# Nanobody recognition of a STAS/SEC14 domain-containing protein

The target, a STAS/SEC14 domain-containing protein from Marinilabiliaceae, or possibly one domain of it: MDITVREDMMEIEIDRFVTIEDIVEAVNRYADGFDRLPSNHKLVINATKCRSNIRLRDLSKLDEVNRLLSERFDLLKVAILLSDPMYTAICMVYQQLIKSDRYFVQVFSTRSAAYSWLGKDVYSAKEC

The starting nanobody, numbered sequentially along its chain: EVQLVESGGGLVQPGGSLRLSCAASGFTFRLYPLAWFRQAPGKEREGVSGILAALDFTYYADSVKGRFTISSDNAKNTVYLQMNSLRPEDTAVYYCARTLKISSRGISVSNVEYWGKGTLVTVSS

A model of the two together, with the target as the first chain:
């Protein structure tokens, strides 16, 4: 796992098997321990090399996570990089389930599209 | 302004222990990767261990695995390196650093944004 932090953006590259429970635990740890609600947080989750057992039925396990992220941050944008069509379809369903003016998720197939959506300099990204 | 202040270095016998501390200020401590590097006389500075508290993520170089433990106290904005079973080859100046990148495969001096001034650890009989 590789983690890069620049300014207001954290990029996490995942190259391992990941469960829905791993995601819930990681989000809870990330959101926990802030004294104040952080502002202008951007996440890039590069899951293009990631494998998972996640299915559509598992998305309901994210209900508390969605509430936490919608309430805890002033603004959180999460760009998810995927190449597998099944994981992409699951992520697109997840996008539609989020009803918030403070927490946004979008799936992309390229890093440059994700960075553009986040308003970051495309040329500062390193080719994978 | 970002500040990193190391302490806890000293002289210790082989097989002994030391705990290094790095007091951090001027940034949101848990959101940035922090690391220990070391530089032995005549050698290049190398990564020892790293931590990203927000993700409970840690890294150890193979040469220190099982002997060194990195930890943090978020209330004190402090990173610790507990060094056990010390060997003469662990003799070096140890630097705390804030880095742009941390990986399960390693940490690199080329990614360091801010260095501490270092603390000397001498392992000798």
């Amino acid at each position: 796992m590789d983690i890069t932090v620049r300014e207001d953006m954290m990029e996490i590259e995942i190259d391992r098997f990941v469960t829905i429970e791993d995601i819930v635990e990681a989000v809870n740890r990330y959101a926990d321990g802030f004294d104040r609600l952080p502002s202008n947080h951007k996440l890039v989750i590069n899951a293009t090399k990631c494998r998972s057992n996640i299915r559509l039925r598992d998305l309901s396990k994210l209900d508390e996570v969605n509430r936490l992220l919608s309430e805890r941050f002033d603004l959180l944008k999460v760009a998810i990089l995927l190449s597998d069509p099944m994981y992409t379809a699951i992520c697109m369903v997840y996008q539609q389930l989020i009803k918030s003016d403070r927490y946004f998720v979008q799936v992309f197939s390229t890093r440059s599209a994700a960075y553009s959506w986040l308003g970051k300099d495309v040329y500062s990204a390193k080719e994978c | 302004e970002v500040q990193l202040v190391e302490s806890g270095g000293g002289l210790v016998q082989p097989g002994g222990s030391l705990r290094l501390s790095c007091a951090a200020s001027g940034f949101t401590f848990r959101l940035y990767p922090l690391a220990w590097f070391r530089q032995a006389p005549g050698k290049e500075r190398e990564g020892v261990s790293g931590i990203l508290a927000a993700l409970d993520f840690t890294y150890y170089a193979d040469s220190v695995k099982g002997r060194f433990t990195i930890s943090s106290d978020n209330a004190k904005n402090t990173v610790y390196l507990q060094m056990n079973s010390l060997r003469p080859e662990d003799t070096a100046v140890y630097y705390c650093a804030r880095t742009l990148k941390i990986s399960s495969r390693g940490i690199s001096v080329s990614n360091v944004e801010y260095w501490g001034k270092g603390t000397l650890v001498t392992v000798s009989s």

Every structure and binding outcome described here was computed rather than measured.

## The binder's loops at target D2, I3 and Y30

The first mutant combined Y to N at position 32 with I to R at position 102, and its predicted binding was far weaker than that of the starting design, the incumbent. In CDR1, Y32 had rested against target V5 and hydrogen-bonded to the backbone of E7. In CDR3, I102 had met target I3 through both backbone and side chain. Both replacements made nonpolar contact surfaces polar, but the mutant could not be placed reliably, and their effects could not be separated.

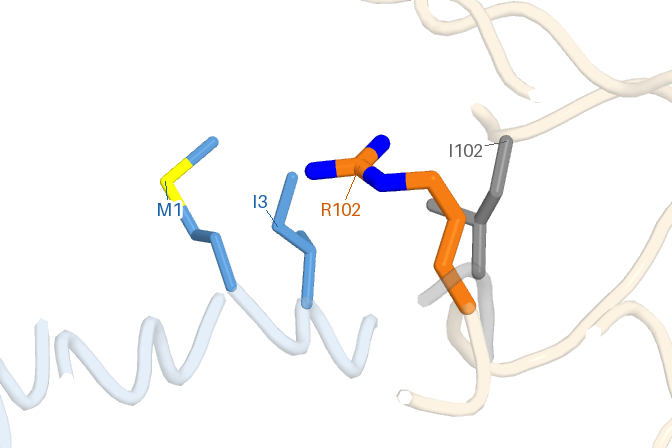
I to R at position 102 near target M1 and I3, overlaid on the earlier pose, with the old side chain gray, the new one orange and target residues blue. Here and below, any dashes link polar atoms that lie close in one sampled model; the discussion ignores those that don't recur across predictions.

Pairing R to K at position 30 with S to H at position 103 also underperformed badly in silico. Binder R30 had hydrogen-bonded to the backbone of target D32, and binder S103 to target D2. Lysine keeps the charge with less reach and histidine adds bulk, but without a dependable pose the cause remained unclear.

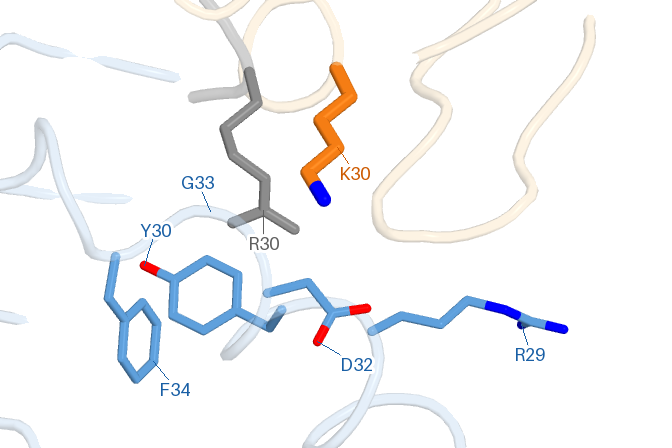
R to K at position 30, with target R29, Y30, D32 and F34.

A to D at position 54, in CDR2, lowered predicted affinity. The alanine had nestled against target Y30, which the aspartate only grazed, and binder L100 lost contact with target R6. A carboxylate probably suited this aromatic neighbor less well than a methyl group did.

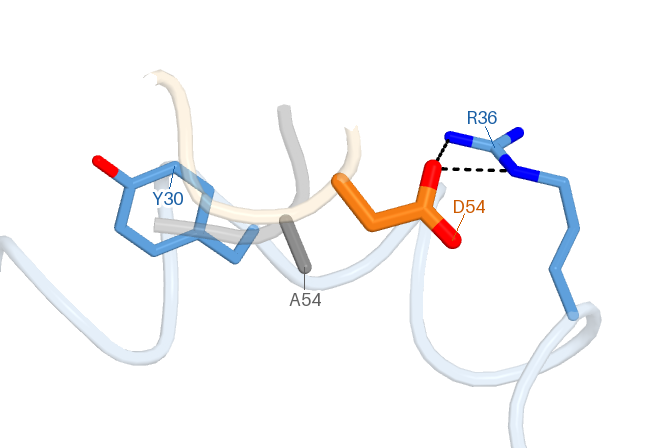
A to D at position 54, beside target Y30 and R36.

With D to S at position 56 and S to V at position 103, the nanobody was much less likely to bind, by the model. The salt bridge from binder D56 to target R29 disappeared. V103 still touched target D2 but had no hydroxyl to bond with it, and binder K101 lost D2 altogether, salt bridge included. Either polar site could have accounted for the decline.

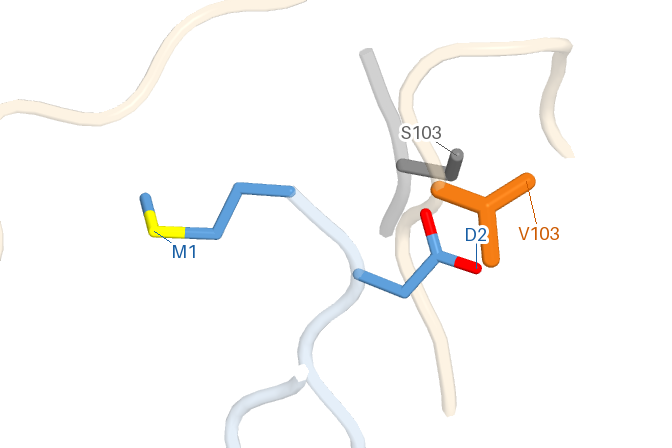
S to V at position 103, next to target M1 and D2.

## Along the target's N-terminal strand

A mutant carrying T to I at position 28 and K to H at position 101 outperformed the incumbent in silico and took its place. Neither threonine nor isoleucine at 28, in CDR1, touched the target steadily. H101 stayed against target D2, exchanging the lysine's salt bridge for a hydrogen bond. A salt bridge there was apparently dispensable, although the contacts did not explain the gain.

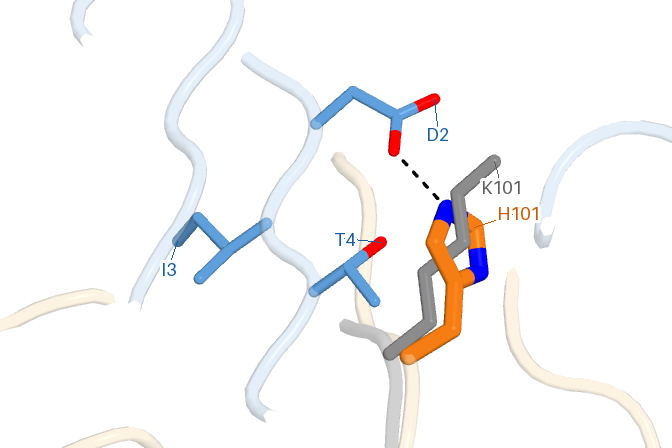
K to H at position 101, with target D2, I3 and T4.

P to I at position 33 strengthened predicted binding and was also carried forward. Proline had touched only target V5, whereas isoleucine reached I3 as well, plausibly covering the strand's nonpolar face more fully. Binder S104 lost a hydrogen bond to target M1, but CDR3 engaged the target's C-terminal tail: H101 met A125, S108 met C128, and R105 formed a salt bridge with E127.

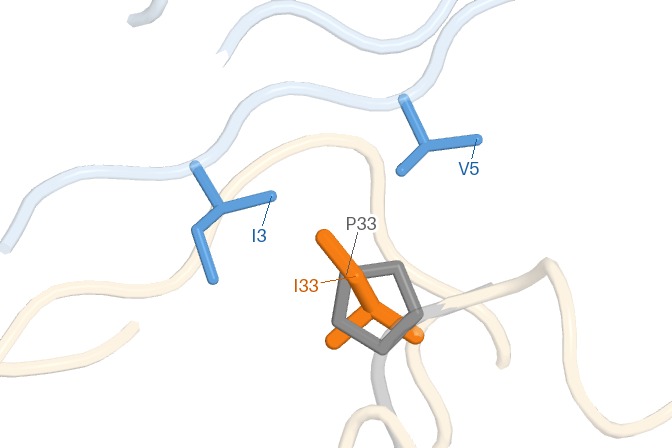
P to I at position 33, facing target I3 and V5.

After L to D at position 55, predicted affinity was far lower, and no reliable pose emerged. This CDR2 leucine had sat among target I3, M10 and I12. Burying a carboxylate in that hydrophobic cluster would strip away its water without supplying a polar partner, a likely reason for the loss.

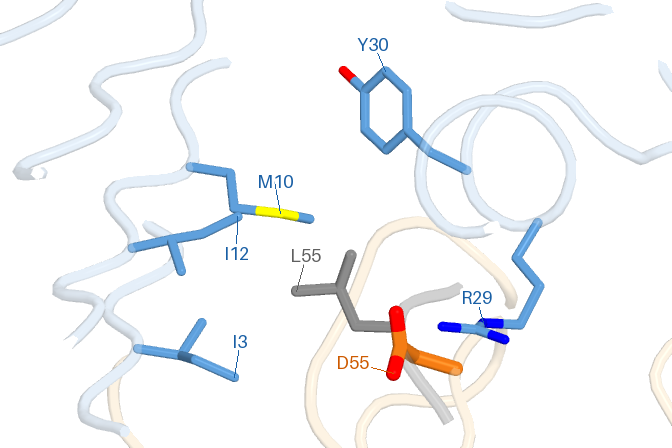
L to D at position 55, overlaid on the earlier pose, among target I3, M10, I12, R29 and Y30.

T to D at position 99, near the base of CDR3, gave a mutant expected to be a weaker binder. Threonine had just brushed target V5, and aspartate made no lasting contact. So small a change explained little, though the charge may have disturbed the loop.

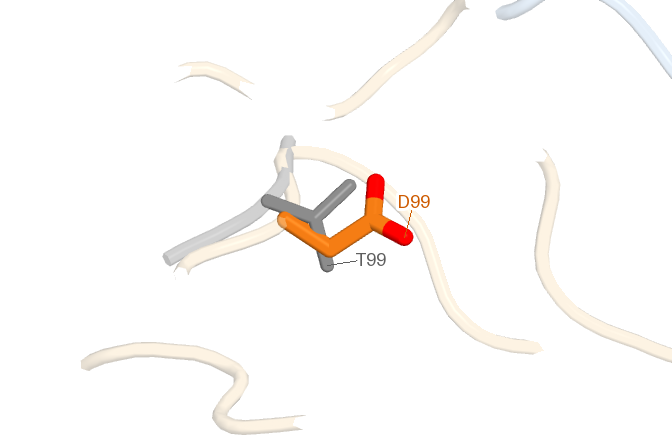
T to D at position 99, with no target residue near enough to be drawn.

## CDR1 and the target loop around L37

R to N at position 30, together with I to L at position 102, underperformed in silico. The arginine had been hydrogen-bonding to the backbone of target R29, Y30 and D32, while the shorter asparagine only skimmed G33. L102 kept the backbone bond to target I3 but lost the side-chain packing, and binder S103 left target D2. New contacts, including binder L31 with target L37 and framework N74 with target R36, evidently did not compensate.

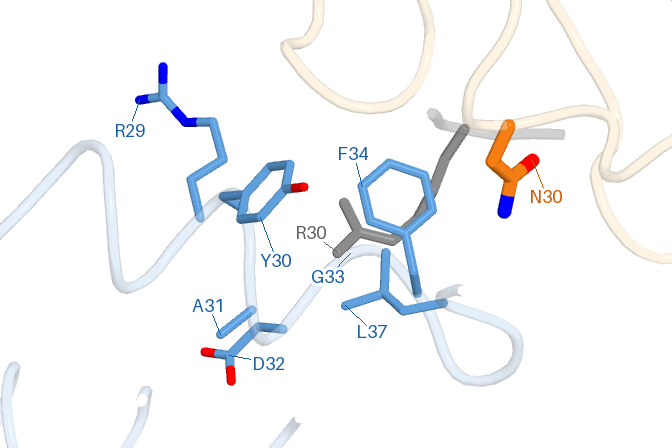
R to N at position 30, with target R29, Y30, D32, G33 and L37.

When R to N at position 30 came instead with L to F at position 31, predicted affinity was higher, and this mutant became the incumbent. Binder L31 had touched target Y30 and P38. The phenylalanine occupied a pocket lined by target V5, D8, M9, M10, L37, P38 and H41. Binder N30 gave up the arginine's backbone bonds and, along with N74, settled against target R36. Filling the pocket was a plausible source of the gain, but F31 was never tested alone.

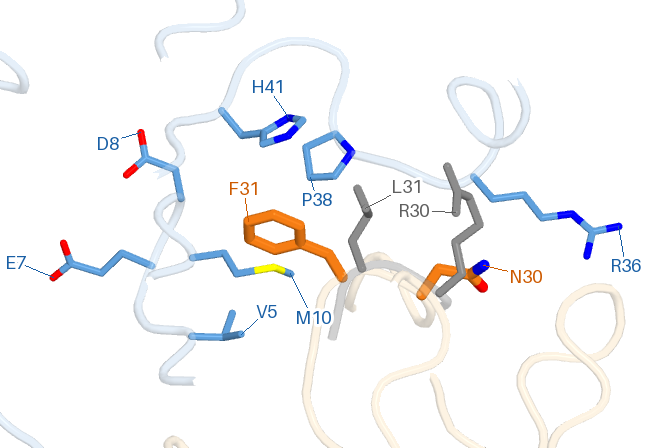
L to F at position 31 and R to N at position 30, with target V5, M10, R36, P38 and H41.

## CDR3 near target R6 and the tail, and the CDR1 pocket

Combining L to S at position 100 with S to A at position 110 left predicted binding about the same, so the incumbent stayed. Like the leucine, S100 bonded backbone to backbone with target V5 and lay against R6, and it added a hydrogen bond to target Y123. A110 preserved the contact with target K126. The main chain at 100 seemed to matter more than a large nonpolar side chain.

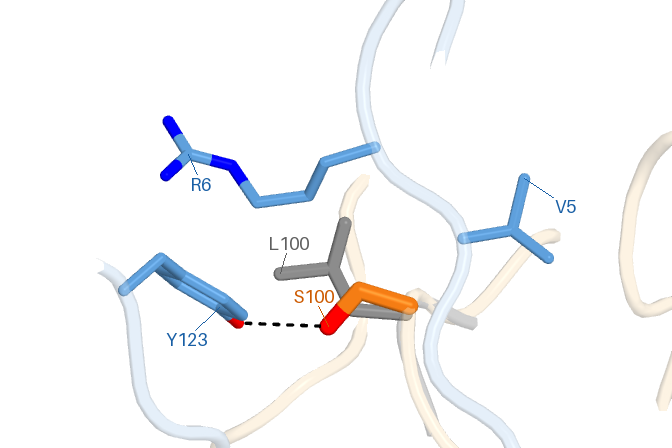
L to S at position 100, near target V5, R6 and Y123.

The mutant with F to V at position 31 and L to E at position 100 was expected to be a much weaker binder. Of the pocket residues, valine reached only target L37. E100 kept the leucine's contacts and added a salt bridge to target R6. Binder S103 regained its hydrogen bond to target D2 as H101 lost its own, while binder I28 and L55 parted from target L37 and I3, respectively. The vacated pocket was the likelier cause, though the glutamate could not be excluded.

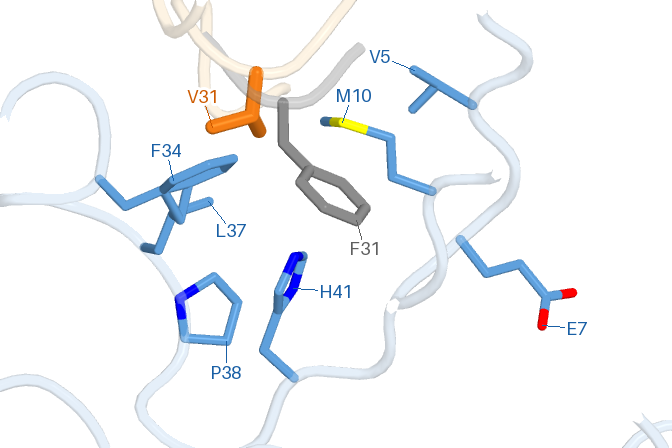
F to V at position 31, with target V5, M10, L37, P38 and H41.

S to Q at position 104 and S to N at position 108 together made no appreciable difference in silico and were not kept. Q104 still hydrogen-bonded to the backbone of target M1, though no longer through its own main chain. N108 traded the serine's contact with target C128 for a bond to the backbone of E127, and binder N111 met target A125. The target's chain ends appeared to tolerate different polar partners.

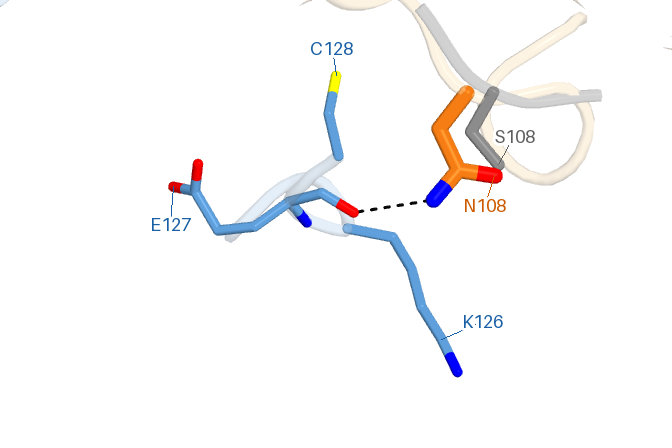
S to N at position 108, beside target K126, E127 and C128.

## Aromatic contacts and their neighbors

Predicted binding was weaker with Y to S at position 32 and F to L at position 57. Serine lost the tyrosine's hold on target V5 and E7. In CDR2, leucine scarcely reached target M1 and I3, which the phenylalanine had covered. Binder A54 gained contacts with target R36 and L37, and L52 with V5, but I28 lost target L37 and P38, and L55 lost I3. Removing both rings probably left the target's strand less well covered.

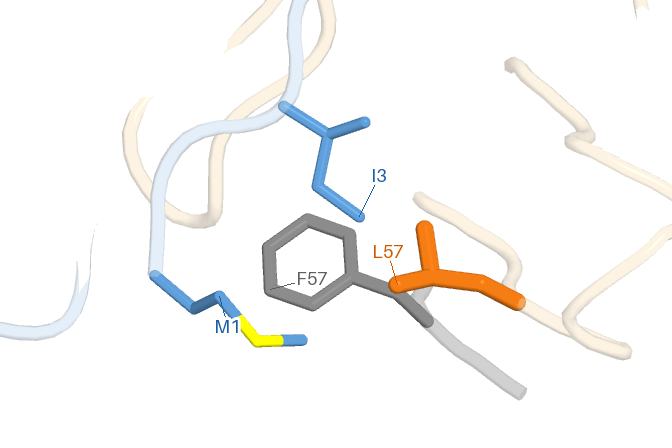
F to L at position 57, near target M1 and I3.

N to Q at position 30 made the nanobody less likely to bind, by the model. Where asparagine had leaned on target R36, glutamine bonded to its backbone and touched target F34. Binder F31 shifted toward target Y30 and away from V5, D8 and M9. The extra methylene thus seemed to unseat the neighboring ring, outweighing the new hydrogen bond.

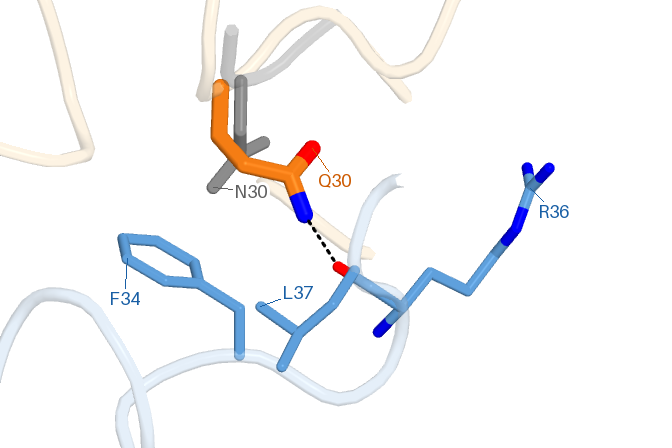
N to Q at position 30, with target F34, R36 and L37.

F to I at position 31, paired with H to Y at position 101, fell far short of the incumbent in predicted affinity. Isoleucine retained only target L37 and P38 from the pocket. Y101 kept the hydrogen bond and packing with target D2 but lost A125. Binder I28 again slipped off target L37 and P38, and L55 off I3. The resemblance to the valine mutant suggested that branched aliphatic residues could not stand in for the ring, although neither was tested alone.

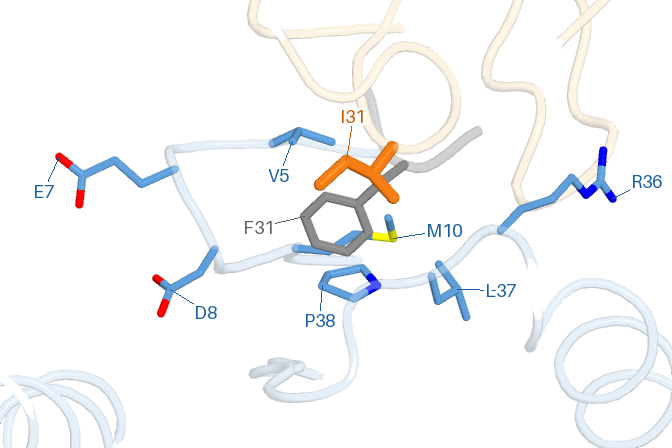
F to I at position 31, with target V5, D8, M10, L37 and P38.

## The interface as a whole

The best design carried I28, N30, F31, I33 and H101. It far outperformed the starting nanobody in silico, and its interface was modelled with confidence.

Its sequence: EVQLVESGGGLVQPGGSLRLSCAASGFIFNFYILAWFRQAPGKEREGVSGILAALDFTYYADSVKGRFTISSDNAKNTVYLQMNSLRPEDTAVYYCARTLHISSRGISVSNVEYWGKGTLVTVSS

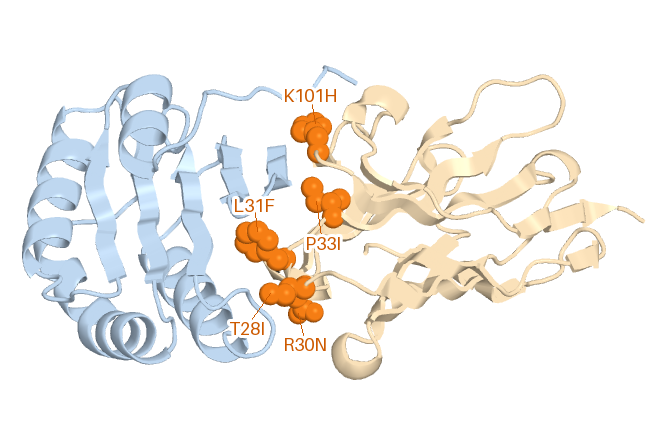
The final complex, with the target pale blue, the binder pale orange and side chains that differ from the start as orange spheres.

The predictions favored a binder whose CDR3 backbone, at positions 100, 102 and 104, paired with target V5, I3 and M1, with nonpolar side chains covering that strand and its surroundings. Single replacements supported isoleucine at 33, alanine at 54 and, most strongly, leucine at 55. Combined replacements pointed, less firmly, to phenylalanine at 31 for the pocket between target V5 and P38, aromatic rings at 32 and 57, and isoleucine at 102. Beside F31, asparagine was preferred to glutamine at 30, and H101 and S103 offered polar company for target D2. Positions 100, 104, 108 and 110 tolerated the neutral alternatives tried.

The predictions disfavored aspartate at 54, 55 or 99, and combinations that shrank residue 31, removed the ring at 32 or replaced S103. An added hydrogen bond or salt bridge did not rescue predicted binding when nonpolar packing was lost.